# Mutating a minibinder against an HTH arsR-type domain-containing protein

The starting design is a 63-residue minibinder that lays two helices against its target, an HTH arsR-type domain-containing protein.

Target sequence: MIGQQKIQTKDPAVRIYKALANPTRLSLVRKLADKPRGEDGGELCAKSLLSQPTMSHHLAKLVEAGIVIESKYITRKSYILNRKLLAINGIDVNRL

Starting design: GSEESLEERFERFLKRFEKIQRELAKNGKGSPEENRRLISQLQTMFAQFVAEMEEEEKRKKKN

Here is the predicted structure of the unmutated complex.
């Protein structure tokens, strides 16, 4: 189903908090906070005990919100927190 | 009363917050201190939301 949206959420703080207001996504962010250089997607999936499609769904939400940066190398993906964006919006990842 | 999830309650708060921030930014009248205060309120509400989620999960985590 293709929906059209005219609603613009331009405030990055609102987008960030909306994406973090989910237990699974908050847990993923906490795991990434322990990895300043990022985490491999397979490792993150194993640590989270989530299925790959479930993890991918939640990570996509975090990437869309700017909270997480996804990097691709051939067939592997890695994820790292956008700590600068989070700090500008008043989120200290060490206190999540 | 009817049981609104914590996530739904927080989303309603965020919508109100977004409206206030939009008004302040568009008018150019909001002081930096007021914007800082609004962000601080959002942080506090989010911290409370997280604490409640985690307490709920821990209480349900009987062995």
């Amino acid at each position: 189903m293709i929906g059209q949206q005219k609603i613009q959420t331009k405030d990055p703080a609102v987008r960030i908090y909306k994406a973090l207001a989910n237990p699974t996504r908050l847990s993923l962010v906490r795991k990434l906070a322990d990895k300043p250089r990022g985490e491999d997607g397979g490792e993150l999936c194993a640590k989270s005990l989530l299925s790959q499609p479930t993890m991918s769904h939640h990570l996509a939400k975090l990437v869309e919100a700017g909270i997480v940066i996804e990097s691709k190398y051939i067939t592997r993906k890695s994820y790292i927190l956008n700590r600068k964006l989070l700090a500008i919006n008043g989120i200290d990842v060490n206190r999540l | 009363g009817s049981e609104e999830s914590l996530e739904e309650r927080f989303e309603r708060f965020l919508k109100r917050f977004e409206k206030i921030q939009r008004e302040l930014a568009k008018n150019g009248k909001g002081s930096p201190e007021e914007n800082r205060r609004l962000i601080s309120q959002l942080q506090t509400m989010f911290a409370q939301f997280v604490a409640e989620m985690e307490e709920e999960e821990k209480r349900k985590k009987k062995n």

On the binder's first helix, F10, E11 and L14 cover target Y17, K18 and A21, while Q21 hydrogen-bonds to target D11. On the second, L42, F46, F49, V50 and M53 form a nonpolar strip along target Y17, L20, A21, P23, L26 and L96. Binder Q43 hydrogen-bonds to the target's G90 backbone, and binder E54 forms a salt bridge with target R30.

Every structure and binding effect described here is predicted by computation, not measured. Each round mutates the template, the best design so far, and is compared with it.

## Round 1: Q to L at position 43, F to M at position 46

The variant ranks lower and is dropped. Leucine cannot make Q43's side-chain hydrogen bond to target G90, and methionine replaces a ring seated against target Y17, L20 and L96. Either loss could matter, but the variant has no reliable pose.

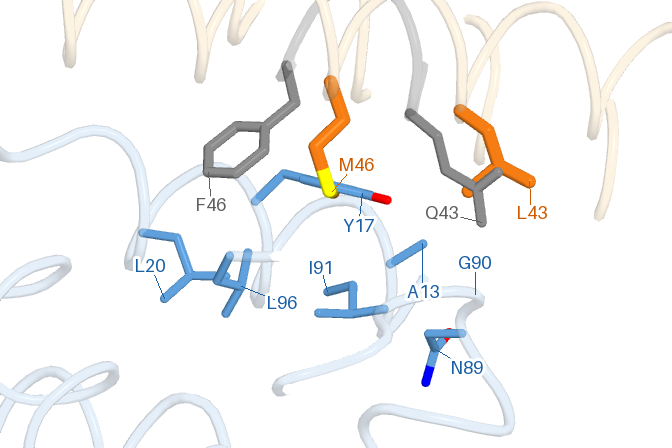
Q to L at position 43 and F to M at position 46, overlaid on the template's pose near target Y17, L20 and G90, with old side chains gray, new ones orange and target residues blue. In every panel, a dashed line is a polar contact in that particular model; some don't hold up in repeat predictions, and the text doesn't count them.

## Round 2: E to Y at position 7, E to I at position 54

This pair ranks lower, and its placement is uncertain. Binder E7 only grazes target A21 and N22, whereas E54 pairs with target R30. Isoleucine cannot keep that salt bridge, a plausible cost, though the bulky tyrosine may contribute.

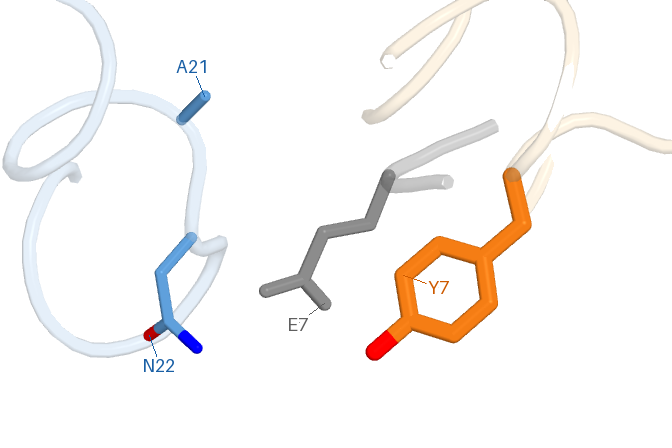
E to Y at position 7, beside target A21 and N22.

## Round 3: E to D at position 11, Q to K at position 21

The result ranks far higher and becomes the template. Binder position 11 goes from resting against target K18 to forming a salt bridge with it. Binder K21 replaces a hydrogen bond to target D11 with packing and another salt bridge. Matching both charges probably helps, though the two contributions cannot be separated.

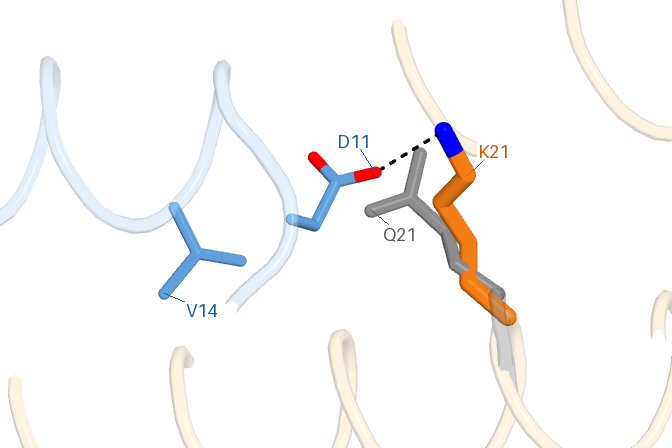
Q to K at position 21, with target D11 and V14.

## Round 4: E to A at position 7, E to K at position 57

Together these rank lower than the template. Both glutamates sit at the rim, E7 brushing target A21, N22 and P23, and E57 brushing P23. Neither replacement holds a contact. Such light losses explain little, so the shift in charge may matter.

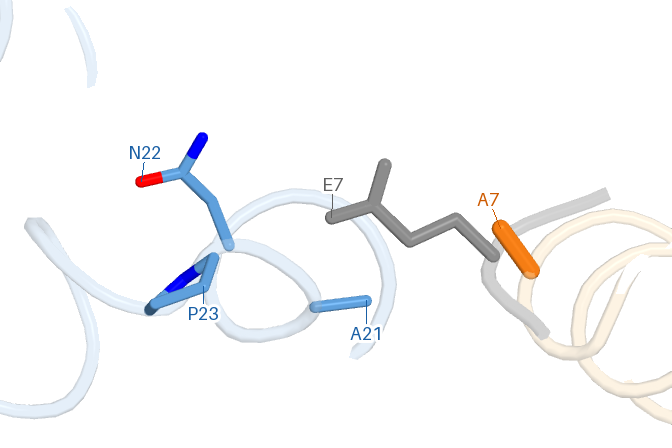
E to A at position 7, near target A21, N22 and P23.

## Round 5: E to Q at position 18, E to V at position 57

The design ranks far lower. Binder E18 hydrogen-bonds to the target's D11 backbone and leans on its V14, while Q18 only skims V14. Binder K21 also loses its packing against target D11, and Q43 its bond to target G90. New packing by V57 on target P23 and M53 on target A21 apparently cannot compensate.

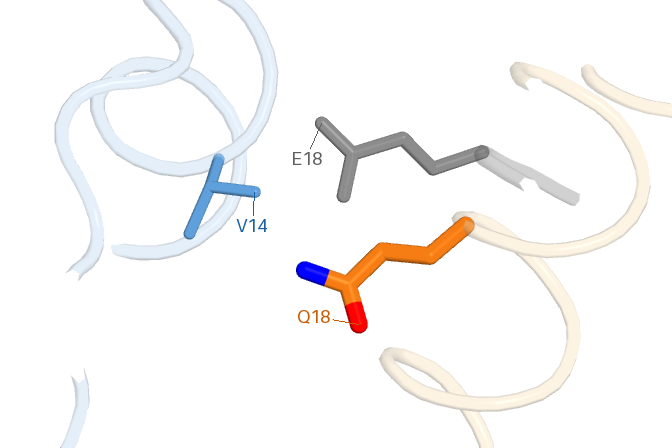
E to Q at position 18 beside target V14, with the old binder overlaid on the new pose.

## Round 6: F to L at position 10, E to D at position 18

This combination ranks lower. Binder D18 preserves the glutamate's contacts, and F17 gains packing against target A13. The smaller L10, however, hardly reaches target Y17 and A21, making the lost ring the likelier cause.

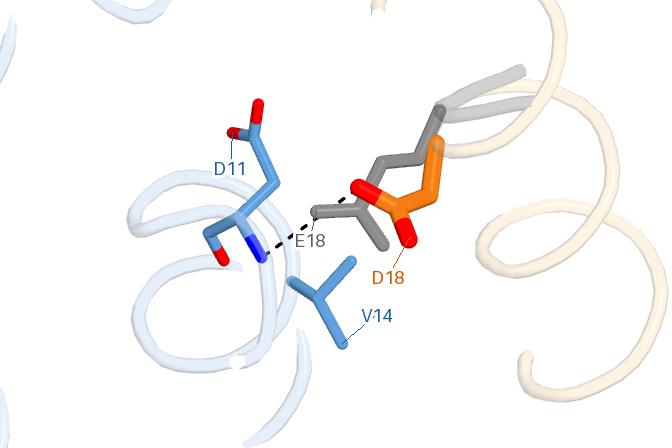
E to D at position 18 near target D11 and V14, with the old binder overlaid on the new pose.

## Round 7: F to L at position 10, L to F at position 42

The exchange ranks far lower. Binder L10 keeps target A21 but loses Y17, which F42 only grazes. Binder Q43 shifts from target G90 to D92 and R95, while binder I39 meets G90. Looser packing around target Y17 from both helices may explain the drop.

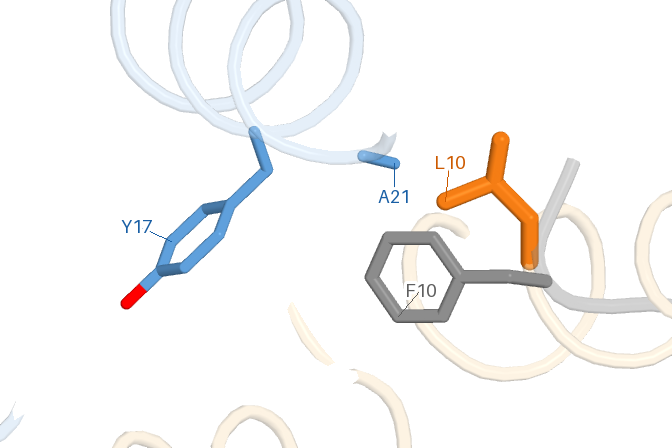
F to L at position 10, with target Y17 and A21.

## Round 8: E to L at position 34, L to I at position 42

The variant ranks higher, and both mutations carry forward. Position 34 has no stable target contact either way, and I42 keeps the packing against target Y17. Binder F10, F13 and F17 gain contacts with target K18, Y17 and D11, respectively. Meanwhile, target K18 loses its salt bridge to binder D11 and its contact with L14, and binder K21 stops packing against target D11. Isoleucine's different branching may reseat the helices, but its effect is not isolated.

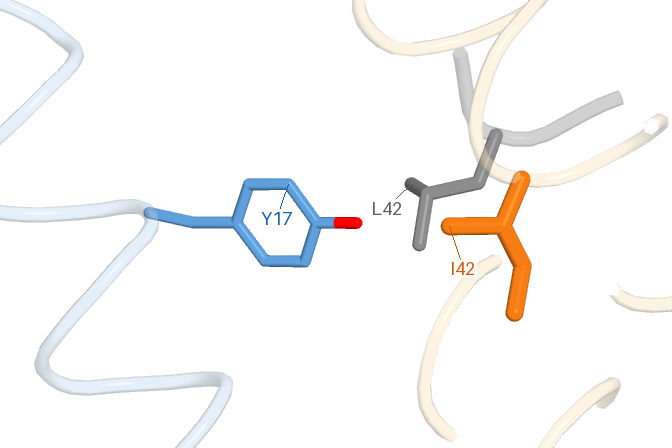
L to I at position 42 beside target Y17, with the old binder overlaid on the new pose.

## Round 9: K to R at position 15, Q to T at position 43

These rank far lower than the new template. Position 15 makes no lasting target contact before or after. Binder T43 keeps the hydrogen bond to target G90 but loses packing there, and rests against target R95 instead of hydrogen-bonding to it. These modest changes do not clearly explain so large a fall.

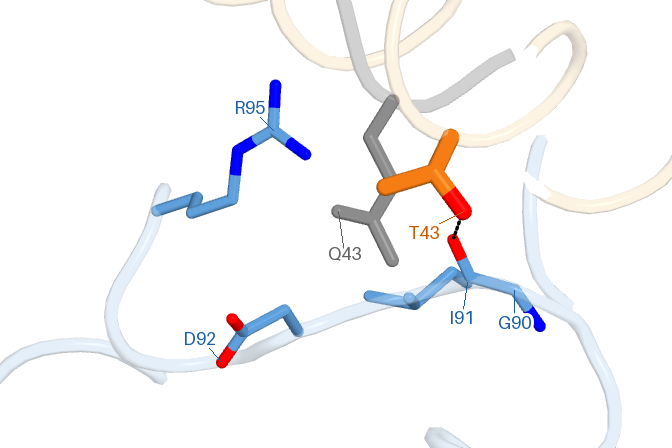
Q to T at position 43, near target G90, I91, D92 and R95.

## Round 10: F to A at position 17, Q to T at position 43

This pairing ranks higher and takes over as the template. Binder F17 spans target D11, A13, V14 and Y17, whereas A17 just brushes Y17. T43 retains the bond to target G90. Elsewhere, binder L14 gains packing on target Y17, F46 reaches target I91, and K21 hydrogen-bonds to target N89.

Round 9 puts the same threonine into the same template, so the difference lies in gaining A17, omitting R15, or both. Removing the ring may let its neighbours settle closer.

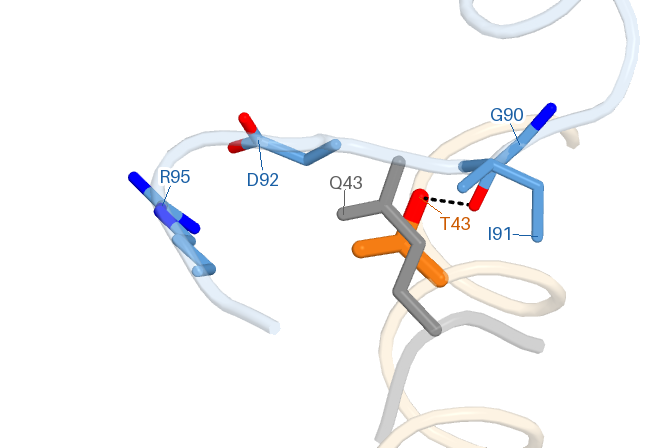
Q to T at position 43, alongside target G90, I91, D92 and R95.

## Round 11: F to I at position 10, A to V at position 17

The design ranks far lower and cannot be placed reliably. It gives up the ring that covers target Y17, K18 and A21. Both new residues are also beta-branched, which may weaken the first helix.

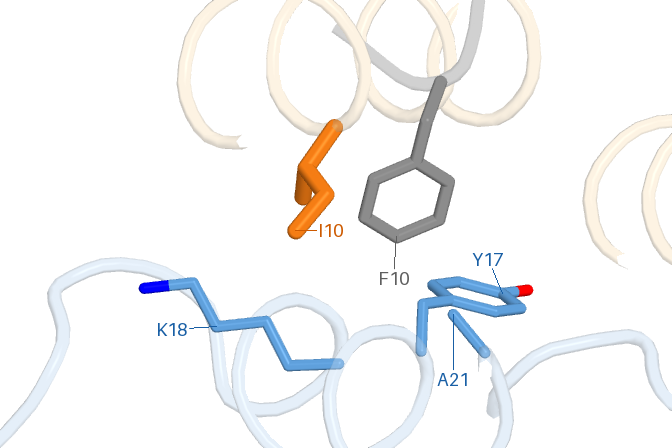
F to I at position 10, with target Y17, K18 and A21.

## Round 12: N to I at position 35, E to D at position 56

The pair ranks far lower, with no dependable pose. Neither original residue holds a target contact, so the interface offers no explanation. Aspartate's poor helix-forming tendency is one possibility.

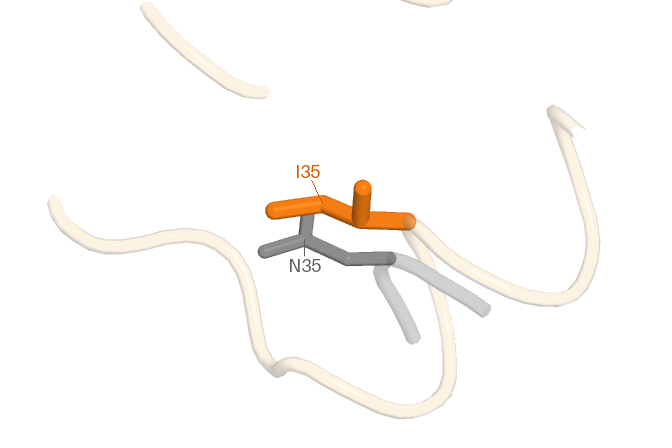
N to I at position 35, overlaid on the template's pose, with no target residue close enough to draw.

## Round 13: N to L at position 27, K to R at position 58

This variant also ranks far lower. Neither position engages the target steadily before or after mutation, and the contacts leave the result unexplained.

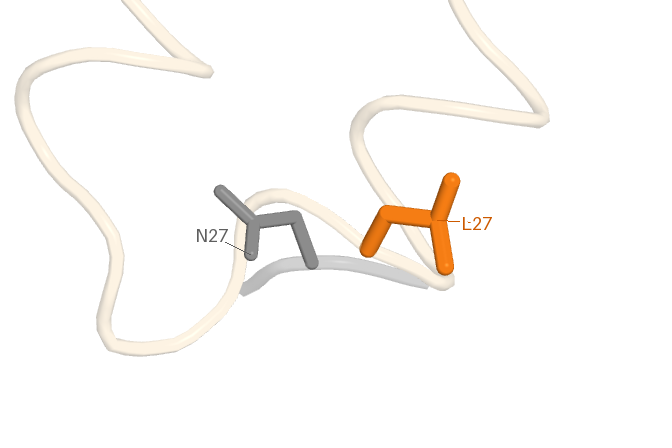
N to L at position 27, with the old binder overlaid on the new pose and no target residue nearby.

## Round 14: L to A at position 6, E to D at position 56

Against the template, these rank far lower. Old and new residues alike lack stable target contacts. A smaller side chain at 6, or the aspartate shared with round 12, might destabilize the binder's own fold.

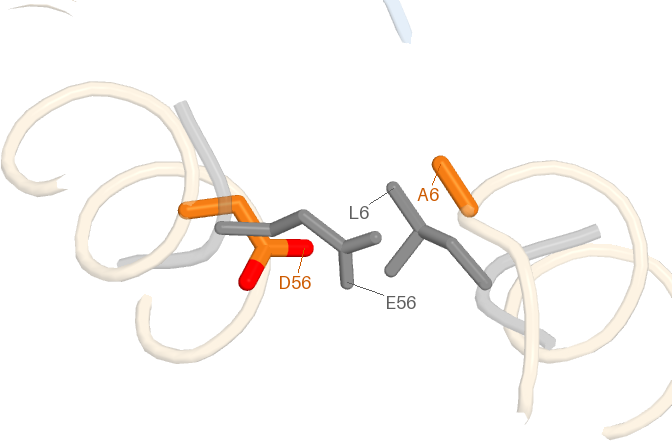
L to A at position 6 and E to D at position 56, with no target residue in range.

## Round 15: M to T at position 53, E to I at position 57

The outcome is a far lower rank and an unresolved pose. Binder M53 stretches across target A21, N22, P23 and L26, with E57 also against P23. Threonine is probably too short and polar for that patch, although I57 may share responsibility.

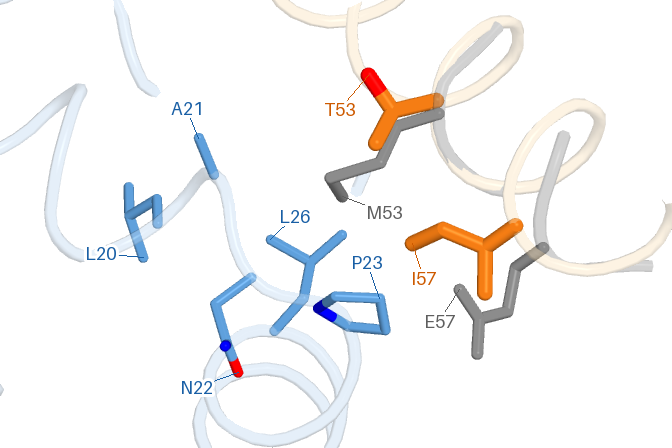
M to T at position 53 and E to I at position 57, overlaid on the template's pose near target A21, N22, P23 and L26.

## Round 16: I to S at position 42, M to L at position 53

These mutations rank far lower and yield no trustworthy pose. Serine removes the nonpolar bulk that I42 sets against target Y17 and G90. Leucine stays hydrophobic but may lack methionine's flexible reach around target P23.

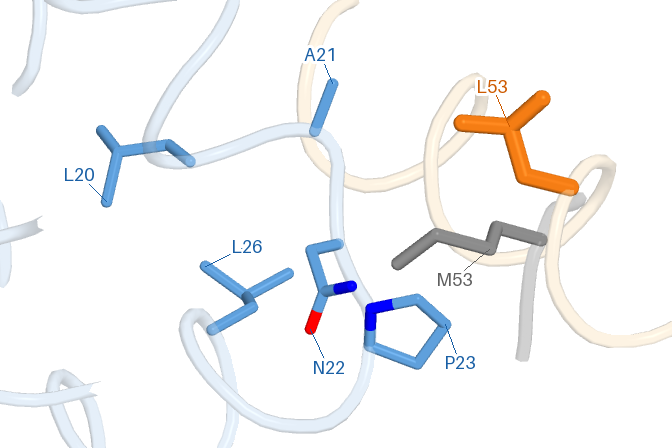
M to L at position 53, near target L20, A21, N22, P23 and L26.

## Round 17: E to Q at position 23, I to L at position 39

The rank is essentially unchanged, so the template stays. Position 23 holds no target contact. Like I39, L39 skims target A87, I88 and G90, now brushing N89 too, and binder T43 adds a backbone-to-backbone hydrogen bond with target G90. These peripheral sites seem to tolerate conservative mutations.

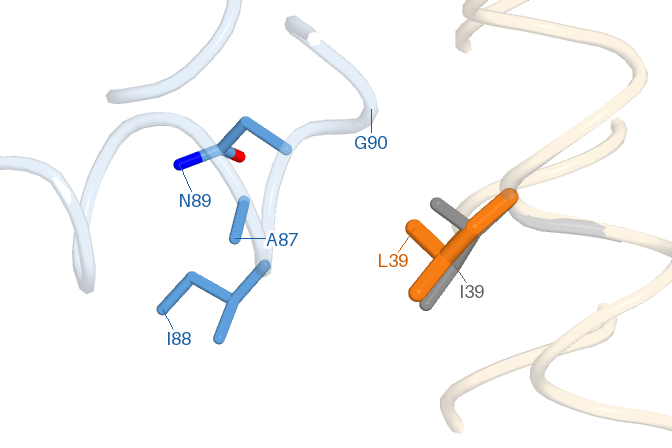
I to L at position 39, beside target A87, I88, N89 and G90.

## Round 18: K to R at position 21, F to Y at position 46

The variant ranks far lower, and its pose is uncertain. Binder F46 sits among target Y17, L20, I91 and L96, where burying a hydroxyl could be costly. The larger arginine may also disturb K21's fit against target A13 and N89.

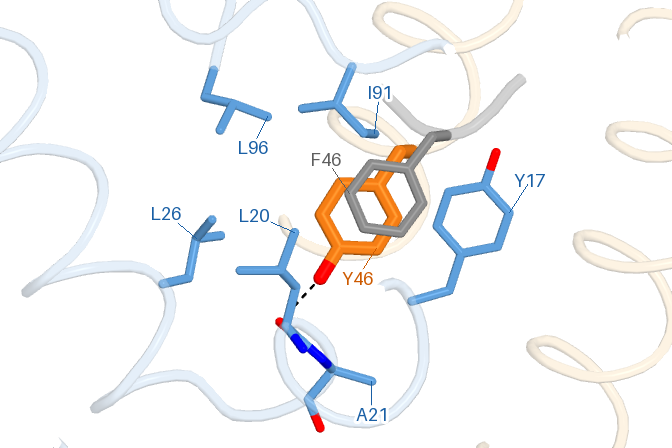
F to Y at position 46, among target Y17, L20, I91 and L96.

## Round 19: F to W at position 10, T to S at position 43

This design ranks far lower. Binder W10 still covers target Y17, K18 and A21, and S43 bonds backbone to backbone with target G90, but F49 loses target A21. The larger ring may displace F49, though the serine's share is unknown.

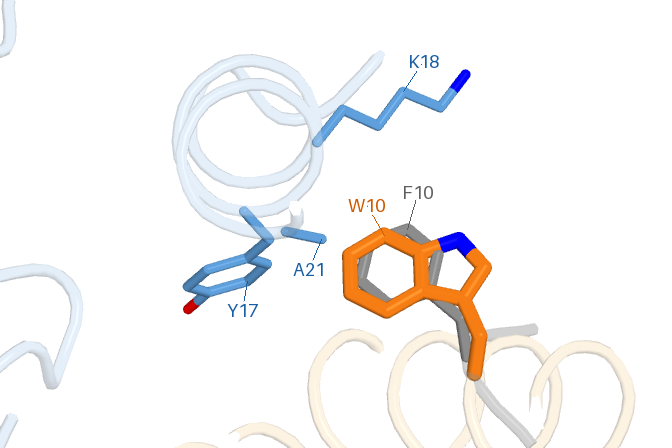
F to W at position 10, with target Y17, K18 and A21.

## The final design

The template from round 10 is the best overall and ranks far higher than the start, with a confidently predicted interface. It carries D11 and K21 from round 3, L34 and I42 from round 8, and A17 and T43 from round 10.

Final sequence: GSEESLEERFDRFLKRAEKIKRELAKNGKGSPELNRRLISQITTMFAQFVAEMEEEEKRKKKN

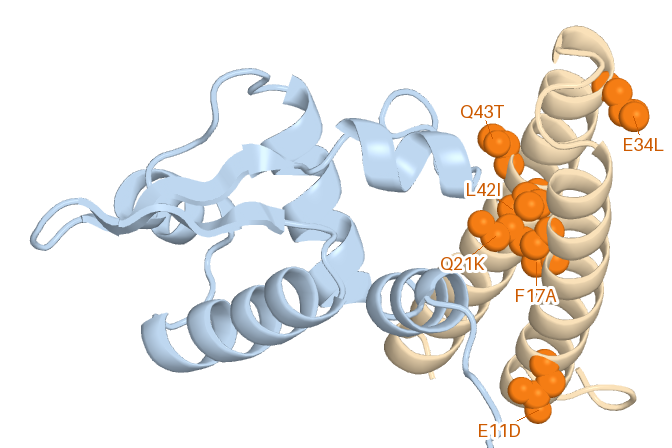
The final complex, with the target pale blue, the binder pale orange and side chains that differ from the start as orange spheres.

## What this target wants from a binder

The predictions favor nonpolar packing around target Y17, supplied by binder F10, F13, L14, I42 and F46. The strip continues through F49, V50 and a long, flexible M53 over target A21, P23 and L26. At binder position 17, a small alanine accompanies the best result despite making less contact itself.

At the edges, the favored design has K21 hydrogen-bonding to target N89, T43 to the target's G90 backbone, E54 pairing with target R30, and E57 against target P23. Matching target K18 and D11 with opposite charges accompanies a large predicted gain, though those contacts later rearrange.

The predictions discourage replacing F10 with an aliphatic residue or a larger ring, altering F46 or M53, and removing the negative charge at binder positions 7, 18, 54 or 57. Each caution rests on paired mutations. Positions away from the interface also need care, since several variants changed only there rank far lower.